Q: The target is an antibiotic biosynthesis monooxygenase from Microbacteriaceae, or possibly one domain of it.

Target sequence: MTTEHLIVVAIATAQAGREAELKSRLEGVATASWDEPGVVSYAVHDLRDAPGSFMMVEVYASQKAFDAHLETPHVTALIADLGSLVEGELVVHQGVATDFSHGPKGVL

Starting minibinder: MVEAELERVYREIERLVEESPRPSPNAAHALRQARIVMRKMPGDPEAHASFLRYMRRVLRRAR

Here is the predicted structure of the unmutated complex.
């Protein structure tokens, strides 16, 4: 594999009383993201130790694919509502696989 | 104006990120989100006001 997948881990915590709404919105973003050719996967998780917080594990074919994802209507609609839906700030980290010989269980 | 205030908060976060030897990835990502909001939603005061509340939290954390 000569092109590195970009992994994004994001955690969003709902404003009090907006937990179901944030979850539904994130699931809507995931569903729409599956139609993007550059999205390898987009998965929404409940955060087990913090009810009302959600963890997204996202895999993009490239940096350009992630750049394009951020410009989509489904993402920009969510971004515009962050102040009312999310408590605190989004936690966002981006990573690529380390350069050792990954086996099939080490590849996202 | 909400747009002018969003721009002011954006510039302050940008300055803090640029001056930091280890800038917060959350702050850097928020700057990117702000550029998208300002470019794709010009003249939408509700979107700007909602996002400004978020950006103020980012700024508070970055200080």
């Amino acid at each position: 594999m000569t092109t590195e997948h970009l992994i994004v881990v994001a955690i969003a915590t709902a404003q009090a009383g907006r937990e179901a709404e944030l979850k539904s919105r994130l699931e809507g973003v995931a569903t729409a993201s599956w139609d993007e050719p550059g999205v390898v996967s987009y998965a929404v998780h409940d955060l087990r130790d913090a009810p009302g917080s959600f963890m997204m594990v996202e895999v993009y074919a490239s940096q350009k694919a992630f750049d394009a994802h951020l410009e989509t209507p489904h993402v920009t609609a969510l971004i515009a509502d962050l102040g009312s839906l999310v408590e605190g700030e989004l936690v966002v980290h981006q990573g690529v696989a380390t350069d050792f010989s990954h086996g099939p269980k080490g590849v996202l | 104006m909400v747009e002018a205030e969003l721009e002011r908060v954006y510039r302050e976060i940008e300055r803090l990120v640029e001056e930091s030897p280890r800038p917060s990835p959350n702050a850097a990502h928020a700057l990117r989100q702000a550029r998208i909001v300002m470019r794709k939603m010009p003249g939408d005061p509700e979107a700007h006001a909602s996002f400004l509340r978020y950006m103020r939290r980012v700024l508070r954390r970055a200080r």

All structures and binding outcomes here are computed predictions, not measurements.

Could H29F cost the binder some of its grip on the target?

A: No, the predicted grip tightens. In the binder's second helix, His29 lies against the target's Phe66, Leu70 and Val92. Phenylalanine keeps those neighbours, and its nonpolar ring probably suits the hydrophobic patch better. Elsewhere, binder Val58 reaches target Glu89, while binder Asn26 and Ile36 lose some packing. H29F is carried forward.

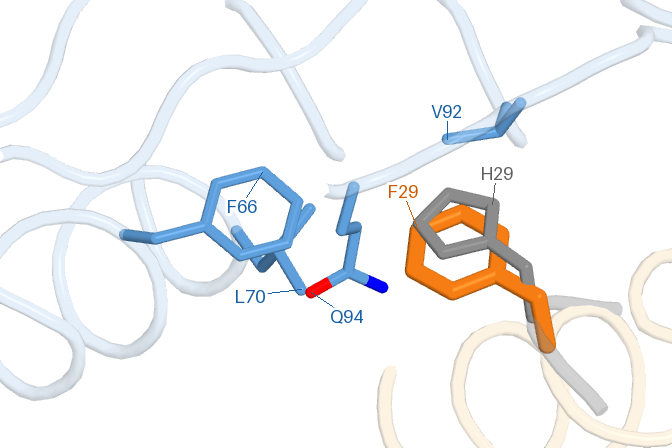
H29F beside target Phe66, Leu70 and Val92, with the old side chain gray, the new one orange and target residues blue. In every panel, a dashed line is a polar contact in that particular model; some don't hold up in repeat predictions, and the text doesn't count them.

Q: Summarise what I36M does to binding.

A: Predicted binding is reduced. Ile36, further along the same helix, rests on the target's Leu70 and Glu71, and so does methionine. The contacts don't explain the loss, though a flexible chain may fit less snugly than a branched one. Ile36 stays.

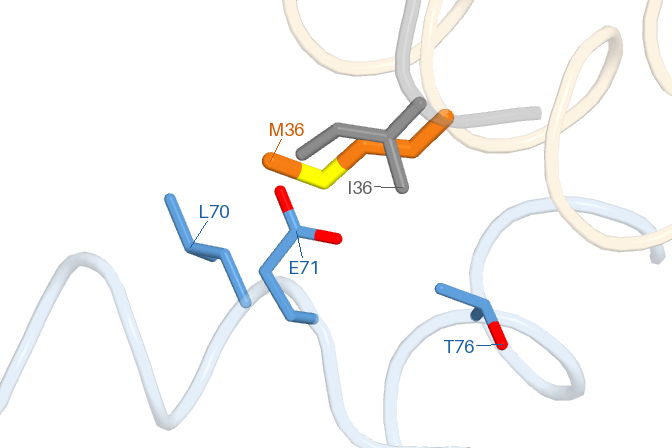
I36M with target Leu70, Glu71 and Thr76.

Q: Does the R57K variant bind less or more avidly than the best design so far?

A: Less avidly, by prediction. From the binder's third helix, Arg57 hydrogen-bonds to the target backbone at Gly83, Val86 and Gly88, where a helix runs into a loop. Lysine keeps the charge but, of these bonds, only the one to Val86. A new backbone bond between binder Ser50 and target Gly83 apparently can't replace arginine's broad, forked tip.

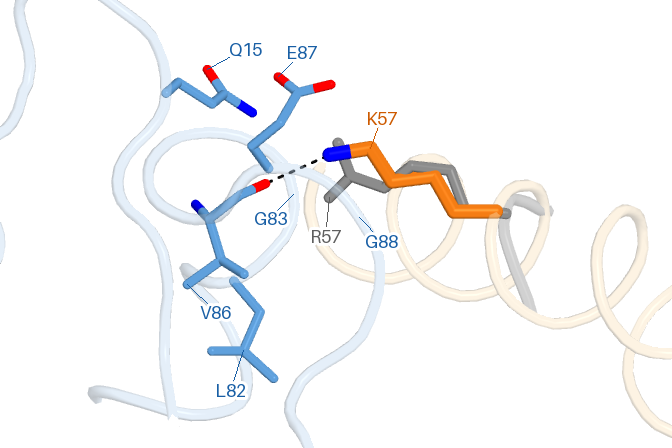
R57K with target Gly83, Val86 and Gly88.

Q: Say whether Y54F hurts or helps binding.

A: It is predicted to hurt badly. Tyr54, in the binder's third helix, nestles against the target's Leu82, Glu89 and Leu90 and hydrogen-bonds to the Leu90 backbone. The variant has no reliable bound arrangement, so its contacts can't be read. Since phenylalanine lacks only the hydroxyl, that bond is probably an important anchor.

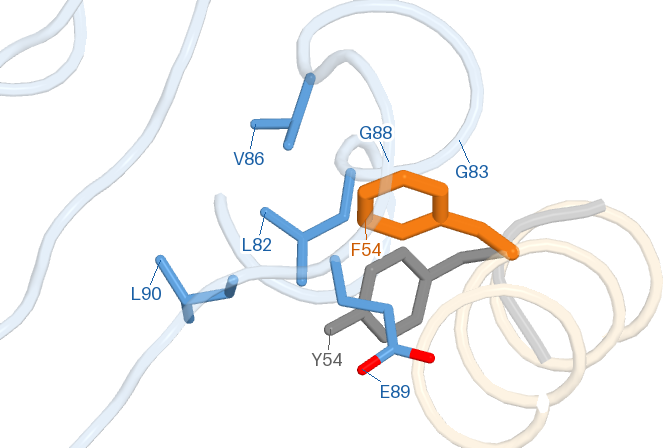
Y54F, laid onto the earlier design's pose, with target Leu82, Glu89 and Leu90.

Q: Is R57H an improvement over the best design so far?

A: No, it's a large step backward in predicted binding. Histidine still touches the target's Gly88 but makes none of arginine's backbone hydrogen bonds, presumably because it is too short and rigid to reach. At target Glu89, binder Asn26 regains packing and Val58 loses it.

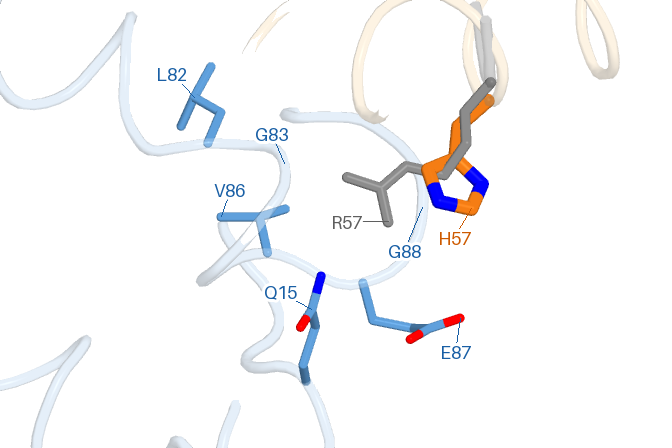
R57H with target Gly83, Val86 and Gly88.

Q: Could R39M weaken the binder's hold?

A: Yes, the modelled hold loosens greatly. Arg39, in the binder's second helix, forms a salt bridge with the target's Glu71, which uncharged methionine cannot do. That loss may contribute, but the variant's placement on the target is too uncertain to show what else changes.

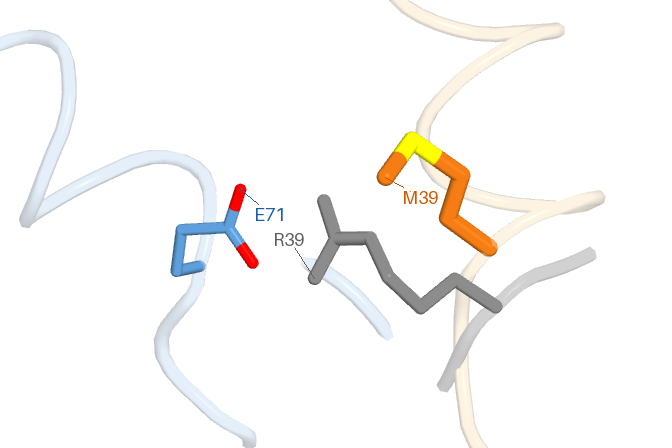
R39M, laid onto the earlier design's pose, with target Glu71.

Q: Sum up the binding consequence of F29Y.

A: Binding is expected to fall. Tyrosine meets the same target residues as phenylalanine, Phe66, Leu70 and Val92, and binder Ile36 regains contact with target Thr76. The added hydroxyl finds no hydrogen bond on the target, so it may be a burden here. As with histidine, a polar group seems to suit this patch less well. Phe29 stays.

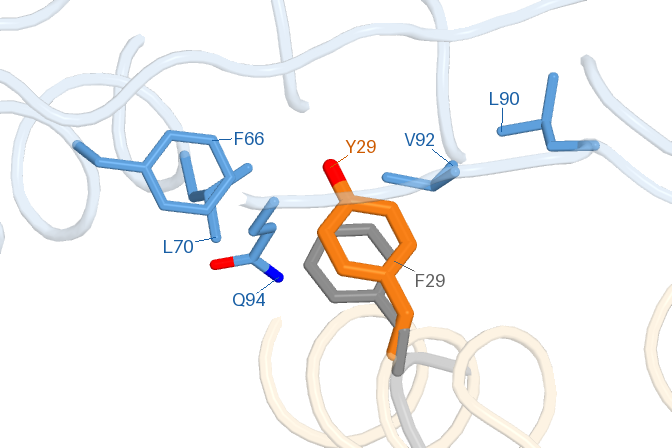
F29Y with target Phe66, Leu70 and Val92.

Q: Would the R32S variant bind less or more avidly than the best design so far?

A: Less avidly, the prediction says. Arg32, in the binder's second helix, lies along the target's Asp67 and Leu70 and forms a salt bridge with Asp67. Serine makes no lasting contact with the target. It probably lacks both the reach and the charge this site calls for.

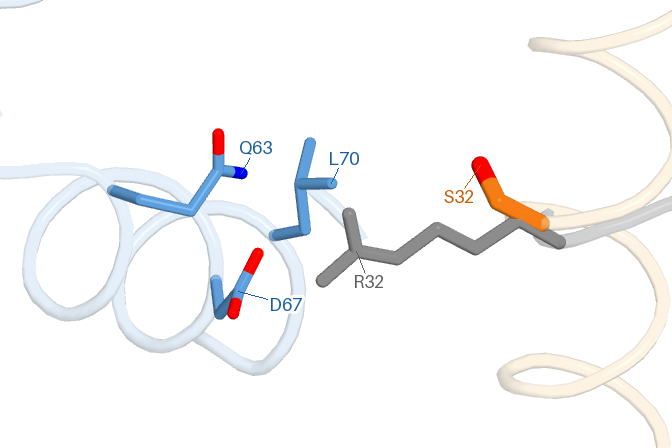
R32S with target Asp67 and Leu70.

Q: Does R39Y hurt or help?

A: It hurts predicted binding. Tyrosine gives up the salt bridge to the target's Glu71 and finds no stable partner instead. Binder Lys40 also loses a hydrogen bond to the Glu71 backbone, although Ile36 picks up target Thr76. Both neutral replacements fare worse than Arg39, suggesting that its positive charge matters.

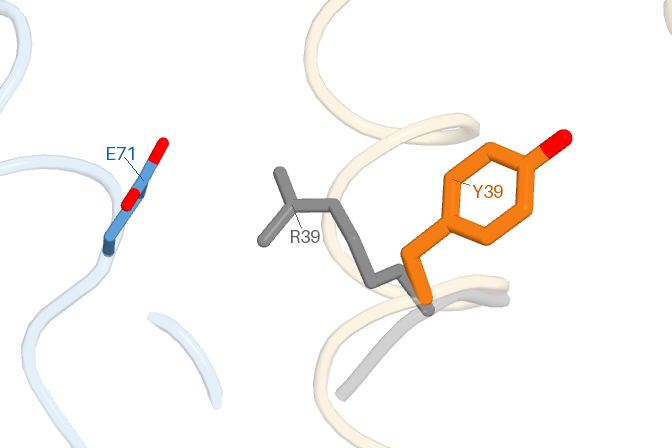
R39Y with target Glu71.

Q: Does S50N improve on the best design so far?

A: Yes, it's a predicted improvement. Ser50, in the binder's third helix, hydrogen-bonds to the backbone of the target's Ala80. Asparagine trades that for contact with Asp81 and Gly83 and hydrogen bonds to Ser84, including its backbone. The longer amide, able to both donate and accept bonds, seems a better match for the end of this target helix. S50N joins H29F.

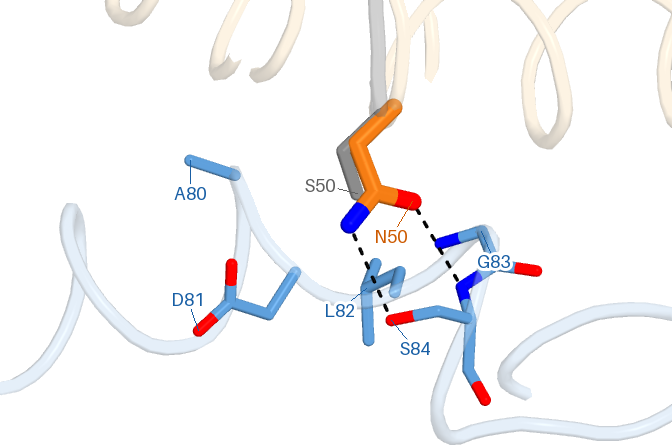
S50N with target Ala80, Asp81, Gly83 and Ser84.

Q: Could R57S cost the binder some grip?

A: Yes, the computed grip loosens sharply. Serine still touches the target's Gly88 and bonds to its backbone, but the bonds to Gly83 and Val86 disappear. Binder Val37 gains contact with target Ile79, and Asn26 replaces Val58 in packing against Glu89. This design appears to depend on arginine's long reach, so Arg57 stays.

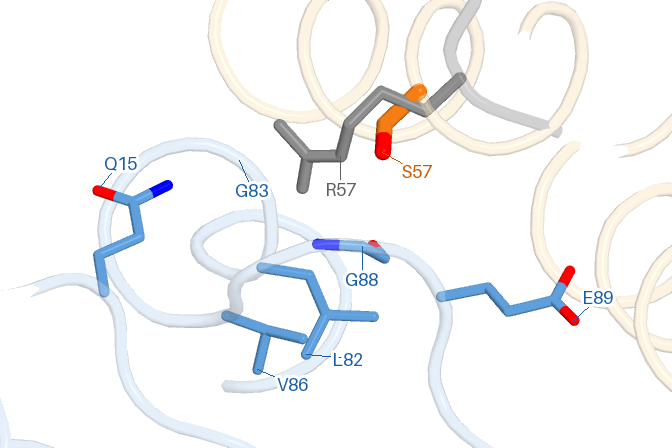
R57S with target Gly83, Val86 and Gly88.

Q: Summarise the effect of K40R on binding.

A: Modelled binding is reduced. Lys40, late in the binder's second helix, touches the target's Glu71, forms a salt bridge with it and hydrogen-bonds to its backbone. Arginine preserves the contact and the salt bridge but not the backbone bond, which may account for the drop.

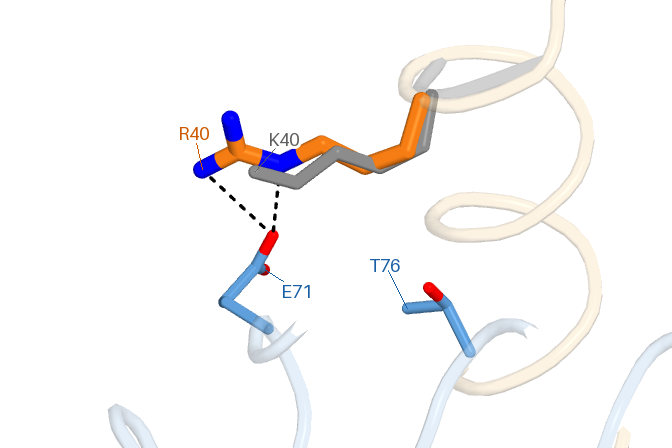
K40R with target Glu71 and Thr76.

Q: Does the Q33L variant bind less or more avidly than the best design so far?

A: Far more avidly, by prediction. Gln33, in the binder's second helix, sits against the target's Ile79. Leucine does too, but offers a hydrocarbon surface in place of a polar amide, which likely suits isoleucine much better. Packing also appears between binder Ile36 and target Ile79, Tyr54 and Leu90, and Asn26 and Glu89. Meanwhile, binder Lys40 loses its backbone bond to Glu71, and Val58 leaves Glu89. Q33L is kept with H29F and S50N.

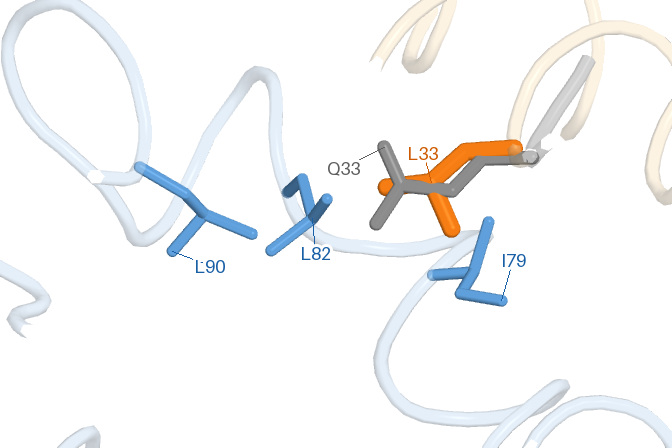
Q33L with target Ile79, Leu82 and Leu90.

Q: With Leu33 in place, does R57S hurt or help?

A: Neither, as predicted binding is about the same. Serine touches the target's Gly88 but makes none of arginine's backbone bonds. The contacts don't explain why an edit that was so costly before is now tolerated. Perhaps the packing around Leu33 makes the binder less reliant on those bonds. Arg57 is retained.

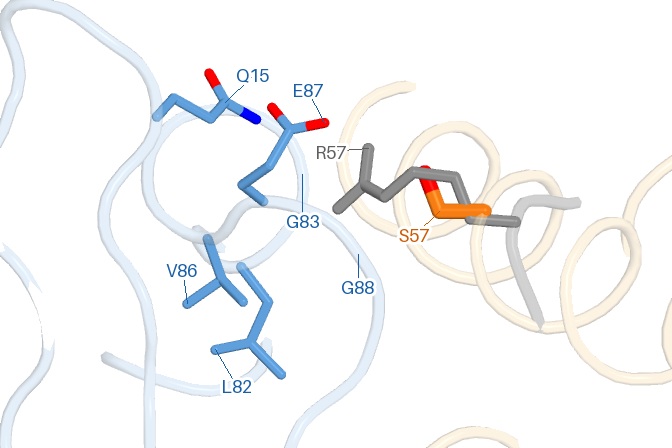
R57S in the Leu33 design, with target Gly83, Val86 and Gly88.

Q: Is A34G an improvement over the best design so far?

A: No, it's predicted to be on par. Position 34 lies in the binder's second helix, and neither alanine nor glycine is in sustained contact with the target. Glycine generally makes helices less stable, but no cost is evident here. Ala34 stays.

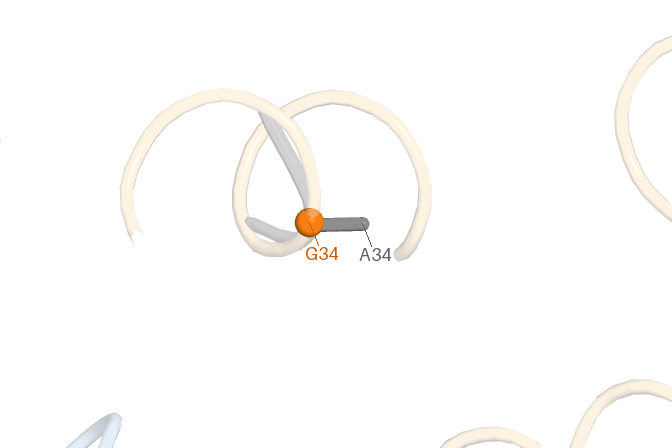
A34G, with no target residue close enough to be drawn.

Q: Could R61Q loosen the binder's grip?

A: No, the predicted grip stays much as before. Arg61, near the end of the binder's third helix, only grazes the target's Glu89. Glutamine settles against that residue but has no charge. Arginine had no salt bridge to lose, which may be why the edit matters little. It isn't adopted.

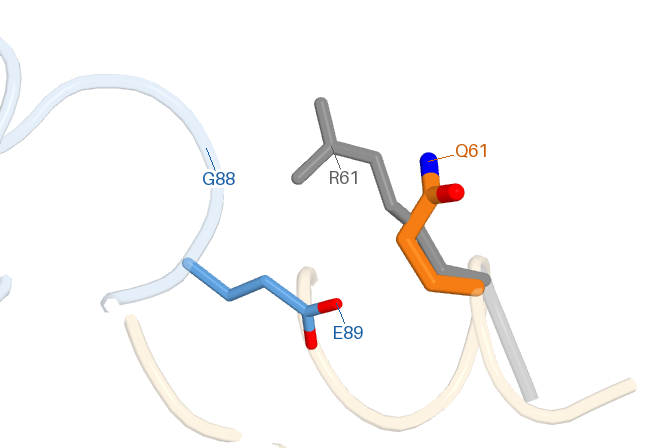
R61Q with target Gly88 and Glu89.

Q: Sum up what K40R does to binding in the Leu33 design.

A: Computed binding is essentially unaltered. Lysine and arginine both touch the target's Glu71 and form a salt bridge with it, and in the variant binder Ile36 contacts Glu71 too. Lysine's backbone bond had already gone with Q33L, so arginine plausibly has less to forfeit this time. Lys40 stays.

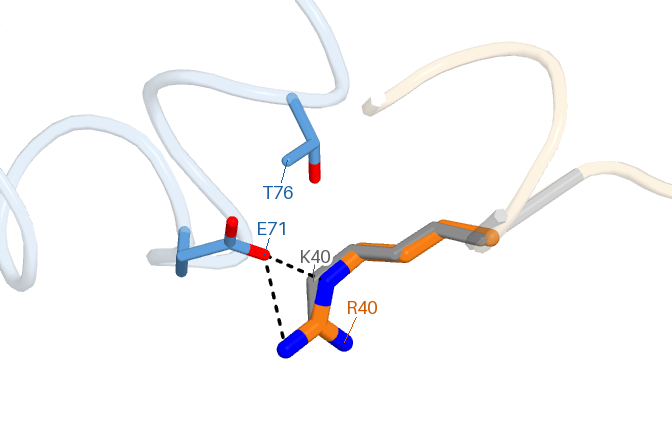
K40R in the Leu33 design, with target Glu71 and Thr76.

Q: Would the R57Y variant bind less or more avidly than the best design so far?

A: It is expected to bind less avidly. Tyrosine rests on the target's Gly88 without arginine's backbone bonds to Gly83, Val86 and Gly88. Serine loses those in this same design at no clear cost, so their absence can't be the whole explanation. The bulky ring may fit poorly against the loop.

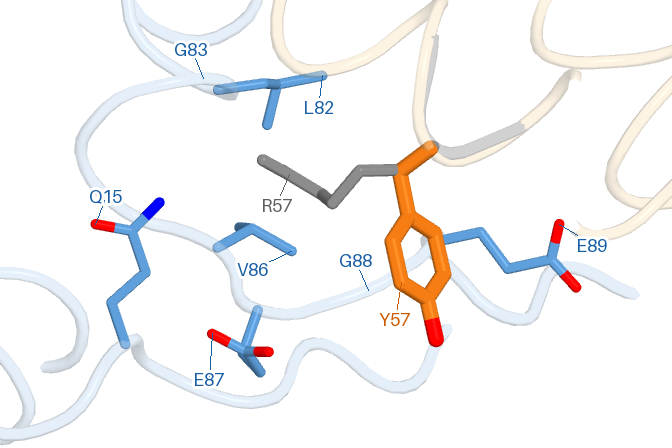
R57Y with target Gly83, Val86 and Gly88.

Q: Which design is best overall?

A: The one carrying H29F, S50N and Q33L. It is predicted to bind far better than the starting design, and its interface is modelled with confidence.

Final sequence: MVEAELERVYREIERLVEESPRPSPNAAFALRLARIVMRKMPGDPEAHANFLRYMRRVLRRAR

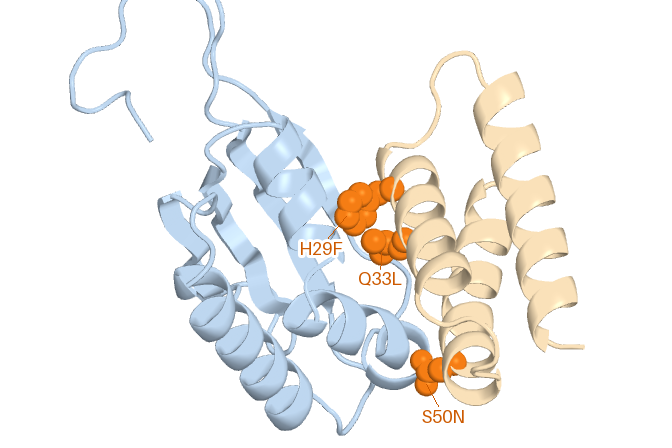
The final complex, with the target pale blue, the binder pale orange and the side chains changed by H29F, Q33L and S50N as orange spheres.

Q: What does this target want from a binder?

A: The predictions favor a nonpolar centre with well-placed polar groups around it. Binder Phe29 covers the target's Phe66, Leu70 and Val92, Leu33 meets Ile79, and Ile36 spans Leu70 and Ile79. Polar side chains at 29 and 33 do less well, as does methionine at 36. Binder Met41 and Phe51 add nonpolar contacts, and Asn26 bonds to target Glu89 and Val92, though none of them is varied.

On the acidic side, the predictions favor arginine at binder positions 32 and 39, paired with target Asp67 and Glu71. Lys40 also pairs with Glu71, and arginine matches it only in the Leu33 design.

Along the target's exposed backbone, they favor hydrogen bonds from binder Asn50 to Ser84, from Tyr54 to Leu90, and from Arg57 to Gly83, Val86 and Gly88. Arginine is the most dependable choice at 57, where lysine, histidine and tyrosine fall short and serine is tolerated only once Leu33 is present. Positions 34 and 61 accept the edits tried. Above all, the predictions argue against removing the Tyr54 hydroxyl or giving up the salt bridges of Arg32 and Arg39.